# Nanobody design against a bS18 acetyltransferase

The target is [ribosomal protein bS18]-alanine N-acetyltransferase from Bacillota.

Target sequence: MQPADAPALYKIECEAFSKPWSVSSLTALACAPNAIARIALIGEDIVGYYSLYRSFEEGDINNIAVRSDMRGRGIGTLLMRDMLSVCKQSGIDRLFLEVRASNVAAIALYEKFSFRQYSVRKKYYDGEEDAFQYALLI

Starting nanobody, numbered sequentially rather than by an antibody scheme: QVQLQESGGGLVQAGGSLRLSCAASAANIDDYLLGWYRQAPGKERAAAAAASSLGVTLAADSVKGRFTISRDNAKNTVYLQMNSLKPEDTAVYYCAAWEVEYPSIQYWGQGTQVTVSS

In silico complex, binder last:
Amino acid sequence: MQPADAPALYKIECEAFSKPWSVSSLTALACAPNAIARIALIGEDIVGYYSLYRSFEEGDINNIAVRSDMRGRGIGTLLMRDMLSVCKQSGIDRLFLEVRASNVAAIALYEKFSFRQYSVRKKYYDGEEDAFQYALLI
Amino acid sequence: QVQLQESGGGLVQAGGSLRLSCAASAANIDDYLLGWYRQAPGKERAAAAAASSLGVTLAADSVKGRFTISRDNAKNTVYLQMNSLKPEDTAVYYCAAWEVEYPSIQYWGQGTQVTVSS
Repeated sequence: MQPADAPALYKIECEAFSKPWSVSSLTALACAPNAIARIALIGEDIVGYYSLYRSFEEGDINNIAVRSDMRGRGIGTLLMRDMLSVCKQSGIDRLFLEVRASNVAAIALYEKFSFRQYSVRKKYYDGEEDAFQYALLI
Repeated sequence: QVQLQESGGGLVQAGGSLRLSCAASAANIDDYLLGWYRQAPGKERAAAAAASSLGVTLAADSVKGRFTISRDNAKNTVYLQMNSLKPEDTAVYYCAAWEVEYPSIQYWGQGTQVTVSS
């Protein structure tokens, strides 16, 4: 992921999330030394991405997103497999995330890869929607 | 069951190119993600590049712009074009396949050695 990718990723963010990361935040992510962020392409076109922040052996997943017209085609699986491989190579052995309770597609993807819910943060999103907390031991 | 056979490895000088091929045998290869992993001496096996049946690709930052994955669904074959090779690209390169809907279902080839001399 490069800073120049941020505008295209912002469009994917706007499609996928009610509170999308800004172009400036995505640019900062591309430059952050503790970030792992990678993109999926068709030719030159960005069709999905993921990002996480690492701290020693832990990773905090920020987002996994696929362009809306490309969903249901295995791209989420491609991104997740790449993320797990990169984490293993980097010495990360524990992954954590928060996800909106309503985000059924993302939850299904995480559970398909053996993430397990360990907690709930009540009304975490906008004071109105619960966050499910998931973890994976790699 | 999927069987994978890599070919095209060998010895090459730094700055050179190689093209790896992986022939896949499966009744329904379009249901699989195909990819290339590499294992350098003393290191864990790491992703190099992957491709879906739709032509979606992803590559490691260390190889971005130098390696190009392509997939020929009619031939059940995935290719890795490796350009501008560096000594740190020296590794055993493995072809791999994962079932799209059941990611725990995975298959690996035997590997092909790539050696890049300085």

Every structure and outcome here is computed rather than measured, so the effects are plausible predictions that remain untested.

## 1. A50V

Problem: A50V adds two methyl groups to a small side chain in the binder's CDR2. Does the extra bulk improve on the starting design?

Solution: The swap is disfavored by the calculation. Ala50 only grazes the target's Leu78, and with valine the model cannot place the binder reliably. A larger hydrophobic group seems a natural partner for leucine, and the contacts do not explain the setback. The starting design remains the current lead.

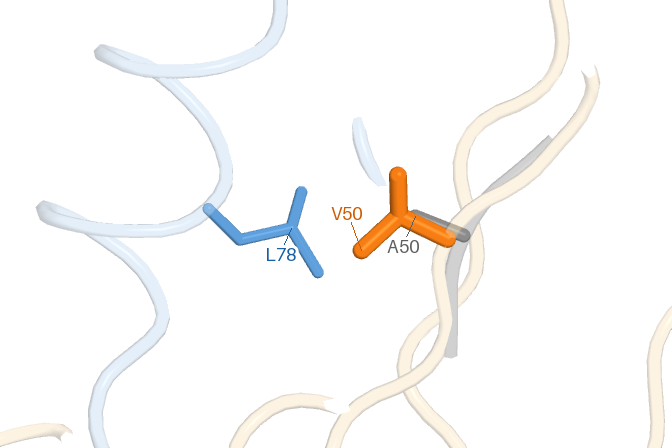
A50V near the target's Leu78, with the old side chain in gray, the new one in orange and target residues in blue. Only one of the repeated predictions is pictured each time, with dashes for its possible hydrogen bonds; the text counts only contacts that most of the models share.

## 2. P103L

Problem: What happens when P103L trades a proline in the binder's CDR3 for leucine?

Solution: This variant is less likely to bind, by the model, and is set aside. Pro103 rests against the target's Lys112 and Phe113, whereas the leucine version finds no convincing fit. Proline restricts the backbone, so its ring may both supply a contact surface and hold the loop in shape.

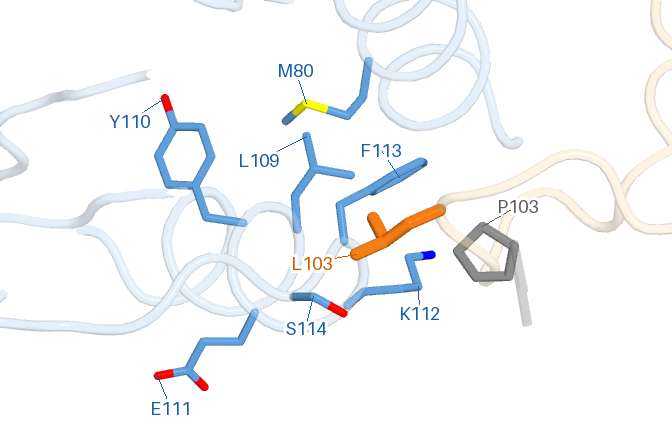
P103L laid onto the earlier design's pose, with target residues including Lys112 and Phe113.

## 3. V56Y+T57F+W98E

Problem: V56Y+T57F+W98E puts two aromatic rings into CDR2 and an acid into CDR3. How does the binder fare?

Solution: The combination is predicted to be harmful. In the current lead, Val56 nestles among the target's Ile42, Ile75 and Leu78, Thr57 makes a backbone-to-backbone hydrogen bond with target Leu41, and Trp98 lies against target Arg81. The variant's placement is uncertain. Tyrosine may be too large for the hydrophobic patch, but no swap can be blamed alone, and none is kept.

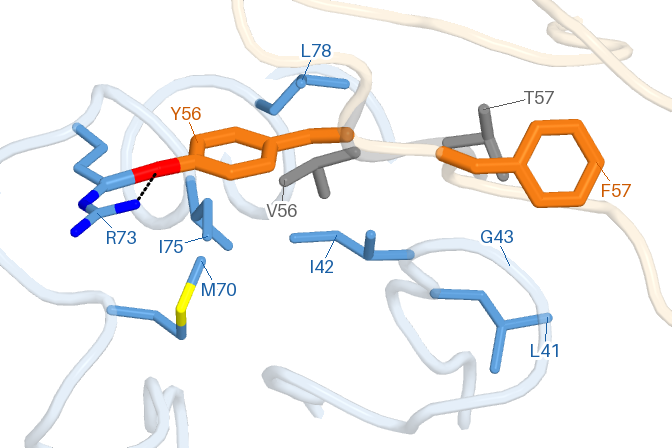
V56Y+T57F, with target residues including Leu41, Ile42, Ile75 and Leu78.

## 4. W98Q

Problem: Suppose the CDR3 tryptophan changes alone. What does W98Q, from a broad ring to a polar amide, do?

Solution: The calculation disfavors it, and the current lead stands. Trp98 leans on the target's Arg81, while glutamine yields no dependable arrangement of the complex. Arginine offers a hydrocarbon stem and a flat charged tip, and glutamine may bring too little nonpolar surface to lie against them.

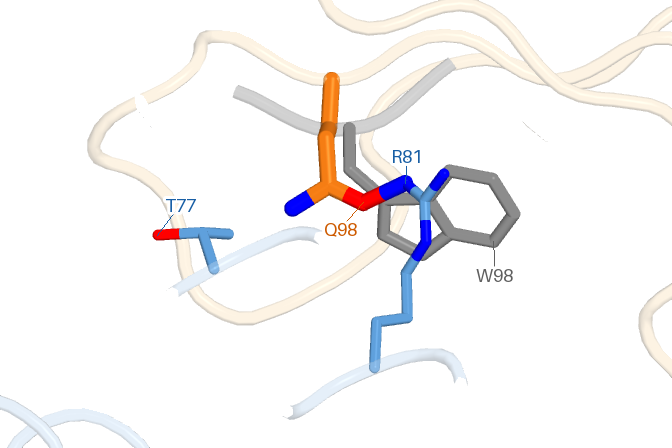
W98Q beside the target's Thr77 and Arg81.

## 5. A50V+W98L+Y102N

Problem: A50V+W98L+Y102N combines the CDR2 valine with smaller replacements for two CDR3 aromatics. What should we expect?

Solution: By the model, this variant is far more likely to bind. Leu98 preserves the packing against the target's Arg81, and Asn102 brushes that arginine, where Tyr102 has no consistent partner. Val50 gives up alanine's faint contact with target Leu78. Elsewhere, the binder's Leu33 and Leu58 lose contact with the target's Thr77 and Ala40, respectively.

These contacts do not account for so large a gain. Since A50V is disfavored alone, the CDR3 swaps probably contribute, perhaps by letting the loop settle around Arg81, but their shares cannot be separated. All three carry forward in the current lead.

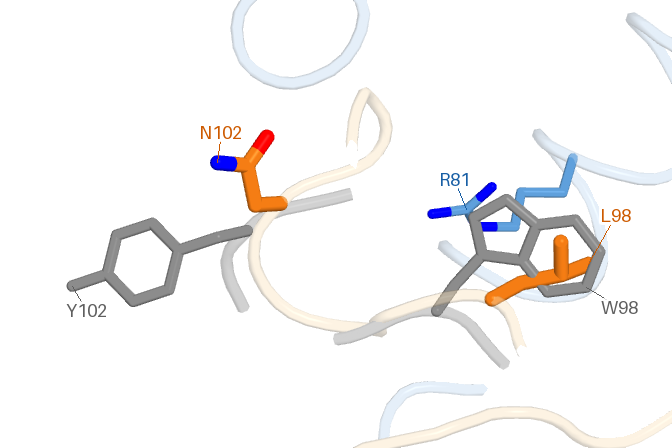
W98L+Y102N around the target's Arg81.

## 6. L54V+T57V+L58R

Problem: How does CDR2 respond to two valines and a positive charge, in L54V+T57V+L58R?

Solution: The set is strongly disfavored and is dropped. Beforehand, Leu54 meets target Arg73, Thr57 pairs with the backbone of target Leu41, and Leu58 sits against the target's Ile39, Leu78 and Asp82. Afterward, no clear binding mode emerges. Arginine could in principle pair with Asp82, but forcing a charge against the neighboring hydrophobic residues may cost more. The valines may also share the blame.

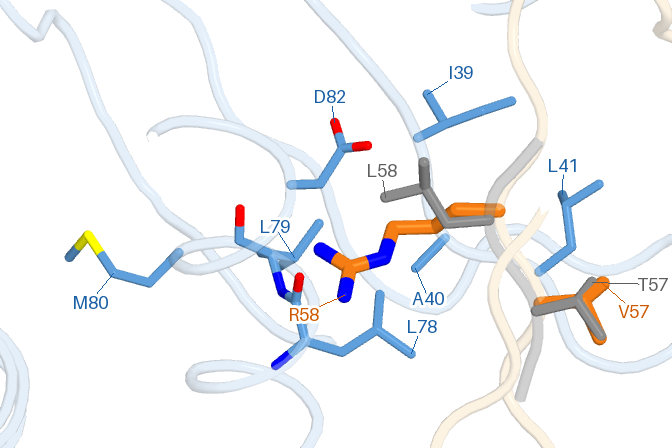
T57V+L58R laid onto the earlier design's pose, with target residues including Ile39, Leu41, Leu78 and Asp82.

## 7. Q106E

Problem: Q106E gives a CDR3 side chain a negative charge while hardly altering its shape. Does that matter?

Solution: The swap is predicted to be helpful. Gln106 has no lasting contact with the target, but Glu106 forms a salt bridge with the target's Arg81. Because the two side chains are so similar in size, charge attraction is the likely reason for the gain. Glu106 joins the current lead.

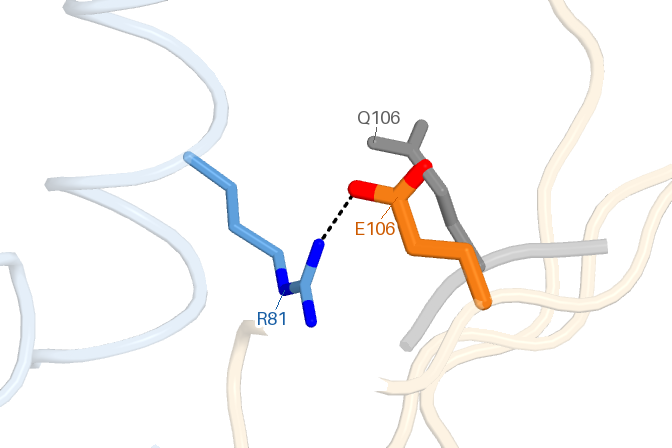
Q106E with the target's Arg81.

## 8. S52L+L58N+L98I

Problem: S52L+L58N+L98I adds a leucine at one CDR2 position, removes one at another and moves a side-chain branch in CDR3. What is the net effect?

Solution: Binding becomes far less likely, by the model, so the current lead is unchanged. Ser52 originally skims target Leu78, Leu58 covers target Ile39, Leu78 and Asp82, and Leu98 contacts target Arg81. The variant cannot be positioned with confidence. A polar asparagine on a largely hydrophobic patch is a reasonable suspect, though it is not tested alone.

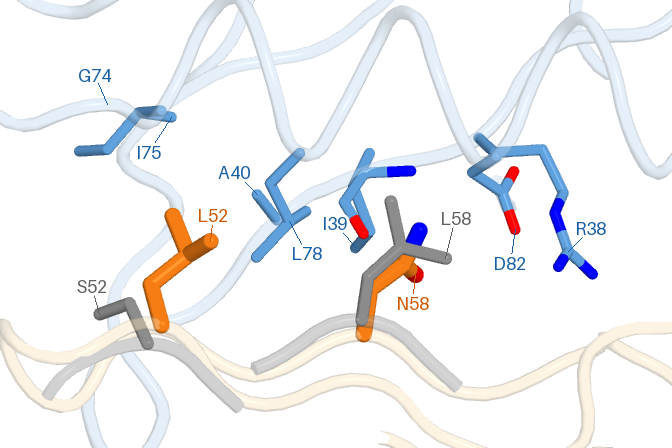
S52L+L58N laid onto the earlier design's pose, with target residues including Ile39, Leu78 and Asp82.

## 9. S52H+P103F+E106F

Problem: What do three aromatic rings, one in CDR2 and two in CDR3, bring in S52H+P103F+E106F?

Solution: They are predicted to be very harmful, and none is retained. The swaps replace Ser52, lightly touching target Leu78, and Glu106, the salt-bridge partner of target Arg81. They also replace Pro103, which has a backbone hydrogen bond to Arg81 and rests on the target's Lys112 and Phe113. No trustworthy complex results. Lost charge, a looser loop and crowding could each contribute.

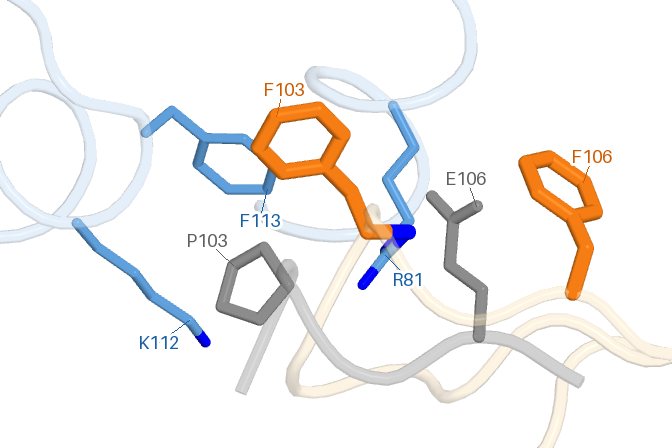
P103F+E106F with the target's Arg81, Lys112 and Phe113.

## 10. L58G

Problem: L58G removes a CDR2 side chain and frees the backbone. Which way does the prediction move?

Solution: The calculation strongly disfavors glycine, so Leu58 stays. Without leucine to span the target's Ile39, Leu78 and Asp82, the binder has no well-defined position. This isolated swap suggests that the packing is important, although added flexibility may matter too.

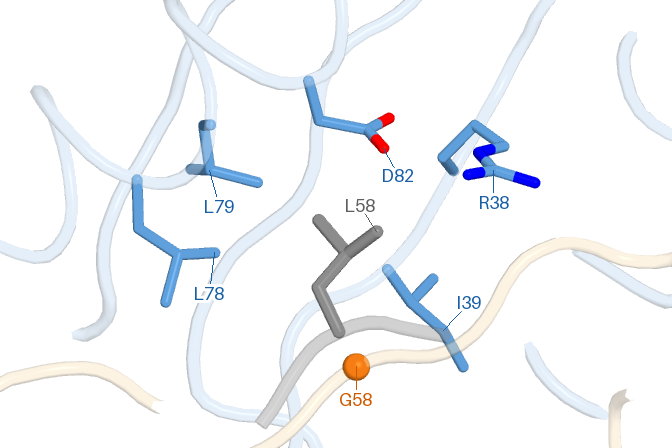
L58G laid onto the earlier design's pose, with target residues including Ile39, Leu78 and Asp82.

## 11. L58P

Problem: L58P makes the same CDR2 position rigid and keeps it nonpolar. How does it compare with the current lead?

Solution: This variant is also far less likely to bind, by the model, and is discarded. Its placement is again unresolved. Proline probably cannot match leucine's reach toward the target's Ile39, Leu78 and Asp82, and it may distort the backbone beside the binder's Thr57. The flexible and rigid replacements share one feature, the loss of leucine's packing surface.

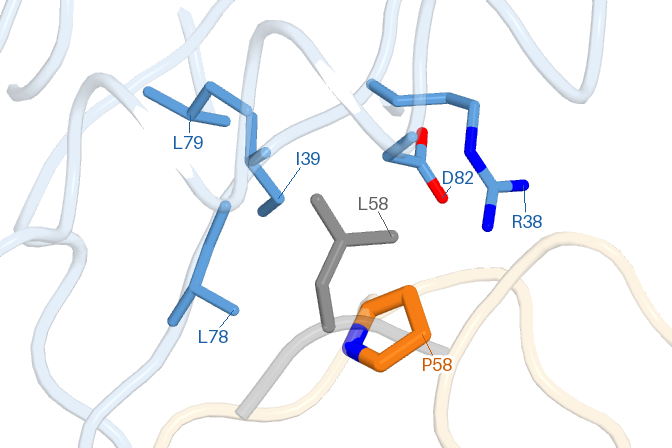
L58P with target residues including Ile39, Leu78 and Asp82.

## 12. E101L

Problem: E101L exchanges a CDR3 acid for a hydrophobic side chain. What follows?

Solution: The swap is favored by the calculation and enters the current lead. Glu101 only grazes the target's Lys112, and Leu101 keeps that light touch while also brushing target Thr77.

More changes farther away. The binder's Leu33 gains contact with target Asp82, and its framework Tyr37 hydrogen-bonds to target Ser85 and packs against target Gln89. Meanwhile, the binder's Ala46, Leu54 and Val56 lose the target's Gln89, Arg73 and Val47, respectively. The benefit may come from this redistribution more than from leucine's own contacts.

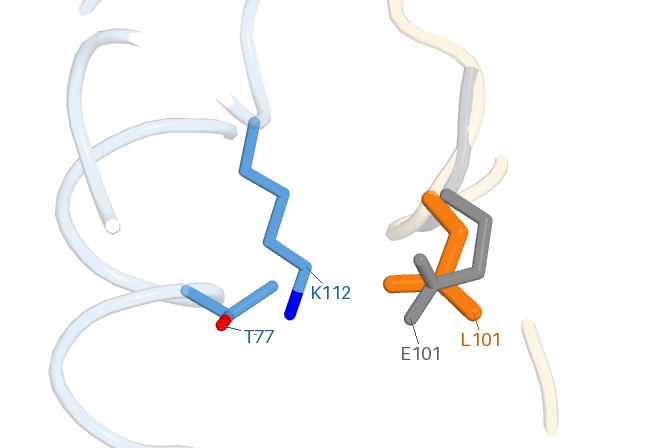
E101L with the target's Thr77 and Lys112, the old binder laid onto the new pose.

## 13. V56A

Problem: What does trimming two methyl groups from CDR2, with V56A, accomplish?

Solution: The trim is predicted to be harmful, and valine is kept. Ala56 still reaches the target's Ile42 and Ile75 but loses Leu78, and the binder shifts. Its Leu33 moves from target Asp82 to Thr77, while its Val50 and Leu54 pick up target Leu78 and Arg73, respectively. Binder Tyr37 loses its hold on target Ser85 and Gln89. Filling the hydrophobic patch seems to help set the binder's overall position.

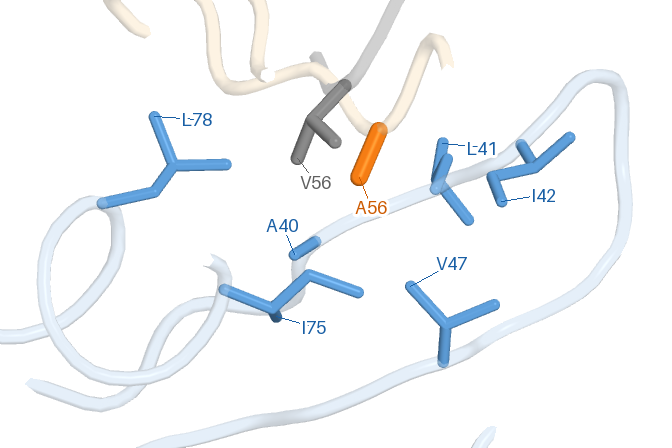
V56A with target residues including Ile42, Ile75 and Leu78.

## 14. P103K

Problem: P103K places a long, positively charged side chain in CDR3. How is it received?

Solution: The calculation disfavors it heavily, leaving the current lead in place. Here Pro103 makes a backbone hydrogen bond to the target's Arg81 and fits against Arg81, Leu84 and Phe113. With lysine, the model settles on no credible complex. Repulsion from Arg81 is possible, but uncharged leucine is disfavored here too, which points to proline's compact, rigid ring.

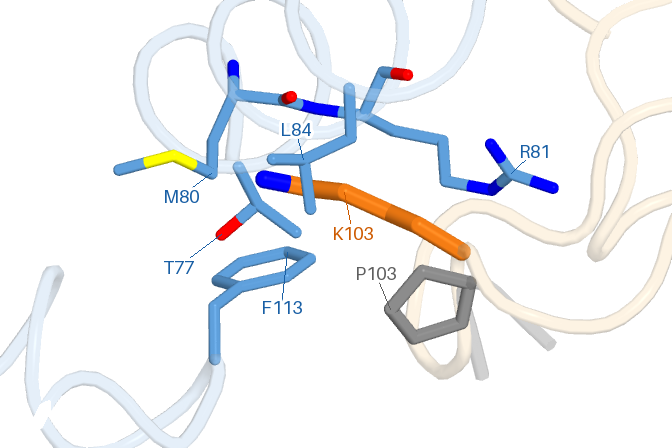
P103K laid onto the earlier design's pose, with target residues including Arg81, Leu84 and Phe113.

## 15. V56T

Problem: V56T keeps the branched shape of the CDR2 valine but turns a methyl into a hydroxyl. What difference does that make?

Solution: The variant is far less likely to bind, by the model, and is not adopted. Val56 sits against the target's Ile42, Ile75 and Leu78, whereas threonine leaves the binding mode in doubt. None of those side chains can hydrogen-bond to a hydroxyl, so burying one is probably costly. Polarity appears to hurt more here than alanine's loss of size.

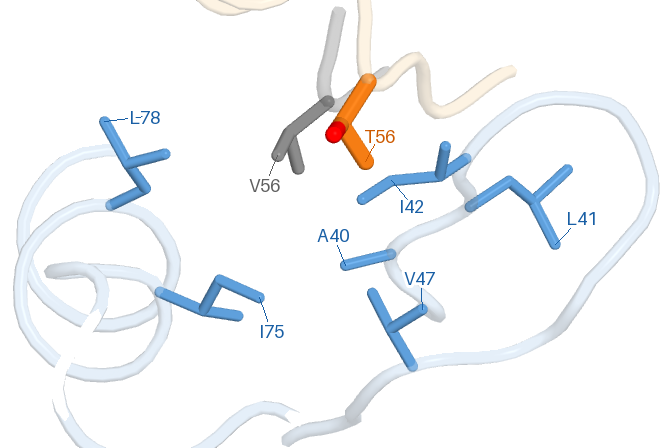
V56T with target residues including Ile42, Ile75 and Leu78.

## What this target wants

The best design overall carries A50V+W98L+E101L+Y102N+Q106E. The calculation favors it far above the start and predicts its interface with confidence.

Final sequence: QVQLQESGGGLVQAGGSLRLSCAASAANIDDYLLGWYRQAPGKERAAAAVASSLGVTLAADSVKGRFTISRDNAKNTVYLQMNSLKPEDTAVYYCAALEVLNPSIEYWGQGTQVTVSS

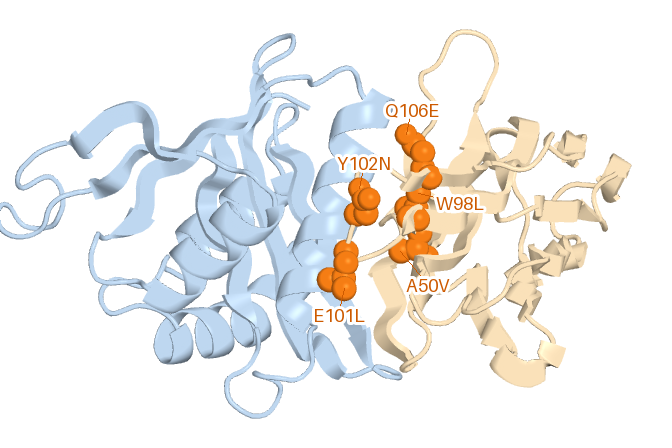
The whole final complex, with the target in pale blue, the binder in pale orange and side chains that differ from the start as orange spheres.

In CDR2, the predictions favor aliphatic side chains of matching size: Val56 against the target's Ile42, Ile75 and Leu78, and Leu58 against its Arg38, Ile39, Ala40 and Asp82. Between them, the binder's Thr57 pairs with the backbone of target Leu41.

In CDR3, they favor a loop built around the target's Arg81, which hydrogen-bonds to the backbone at binder Glu99, Pro103 and Ile105. Proline is preferred at 103, leucine at 101 and an acid at 106, whose salt-bridge partner in the final complex is target Lys88 rather than Arg81. The binder's Val50, Leu98 and Asn102 are supported only as a group.

The binder's framework extends the modelled interface, with Tyr37 hydrogen-bonded to target Ser85, and Glu44 and Lys64 forming salt bridges with target Arg54 and Asp5, respectively. No variant tests these positions. The swaps the predictions most clearly discourage are those that shrink Val56 or make it polar, remove the packing of Leu58, or replace the ring of Pro103.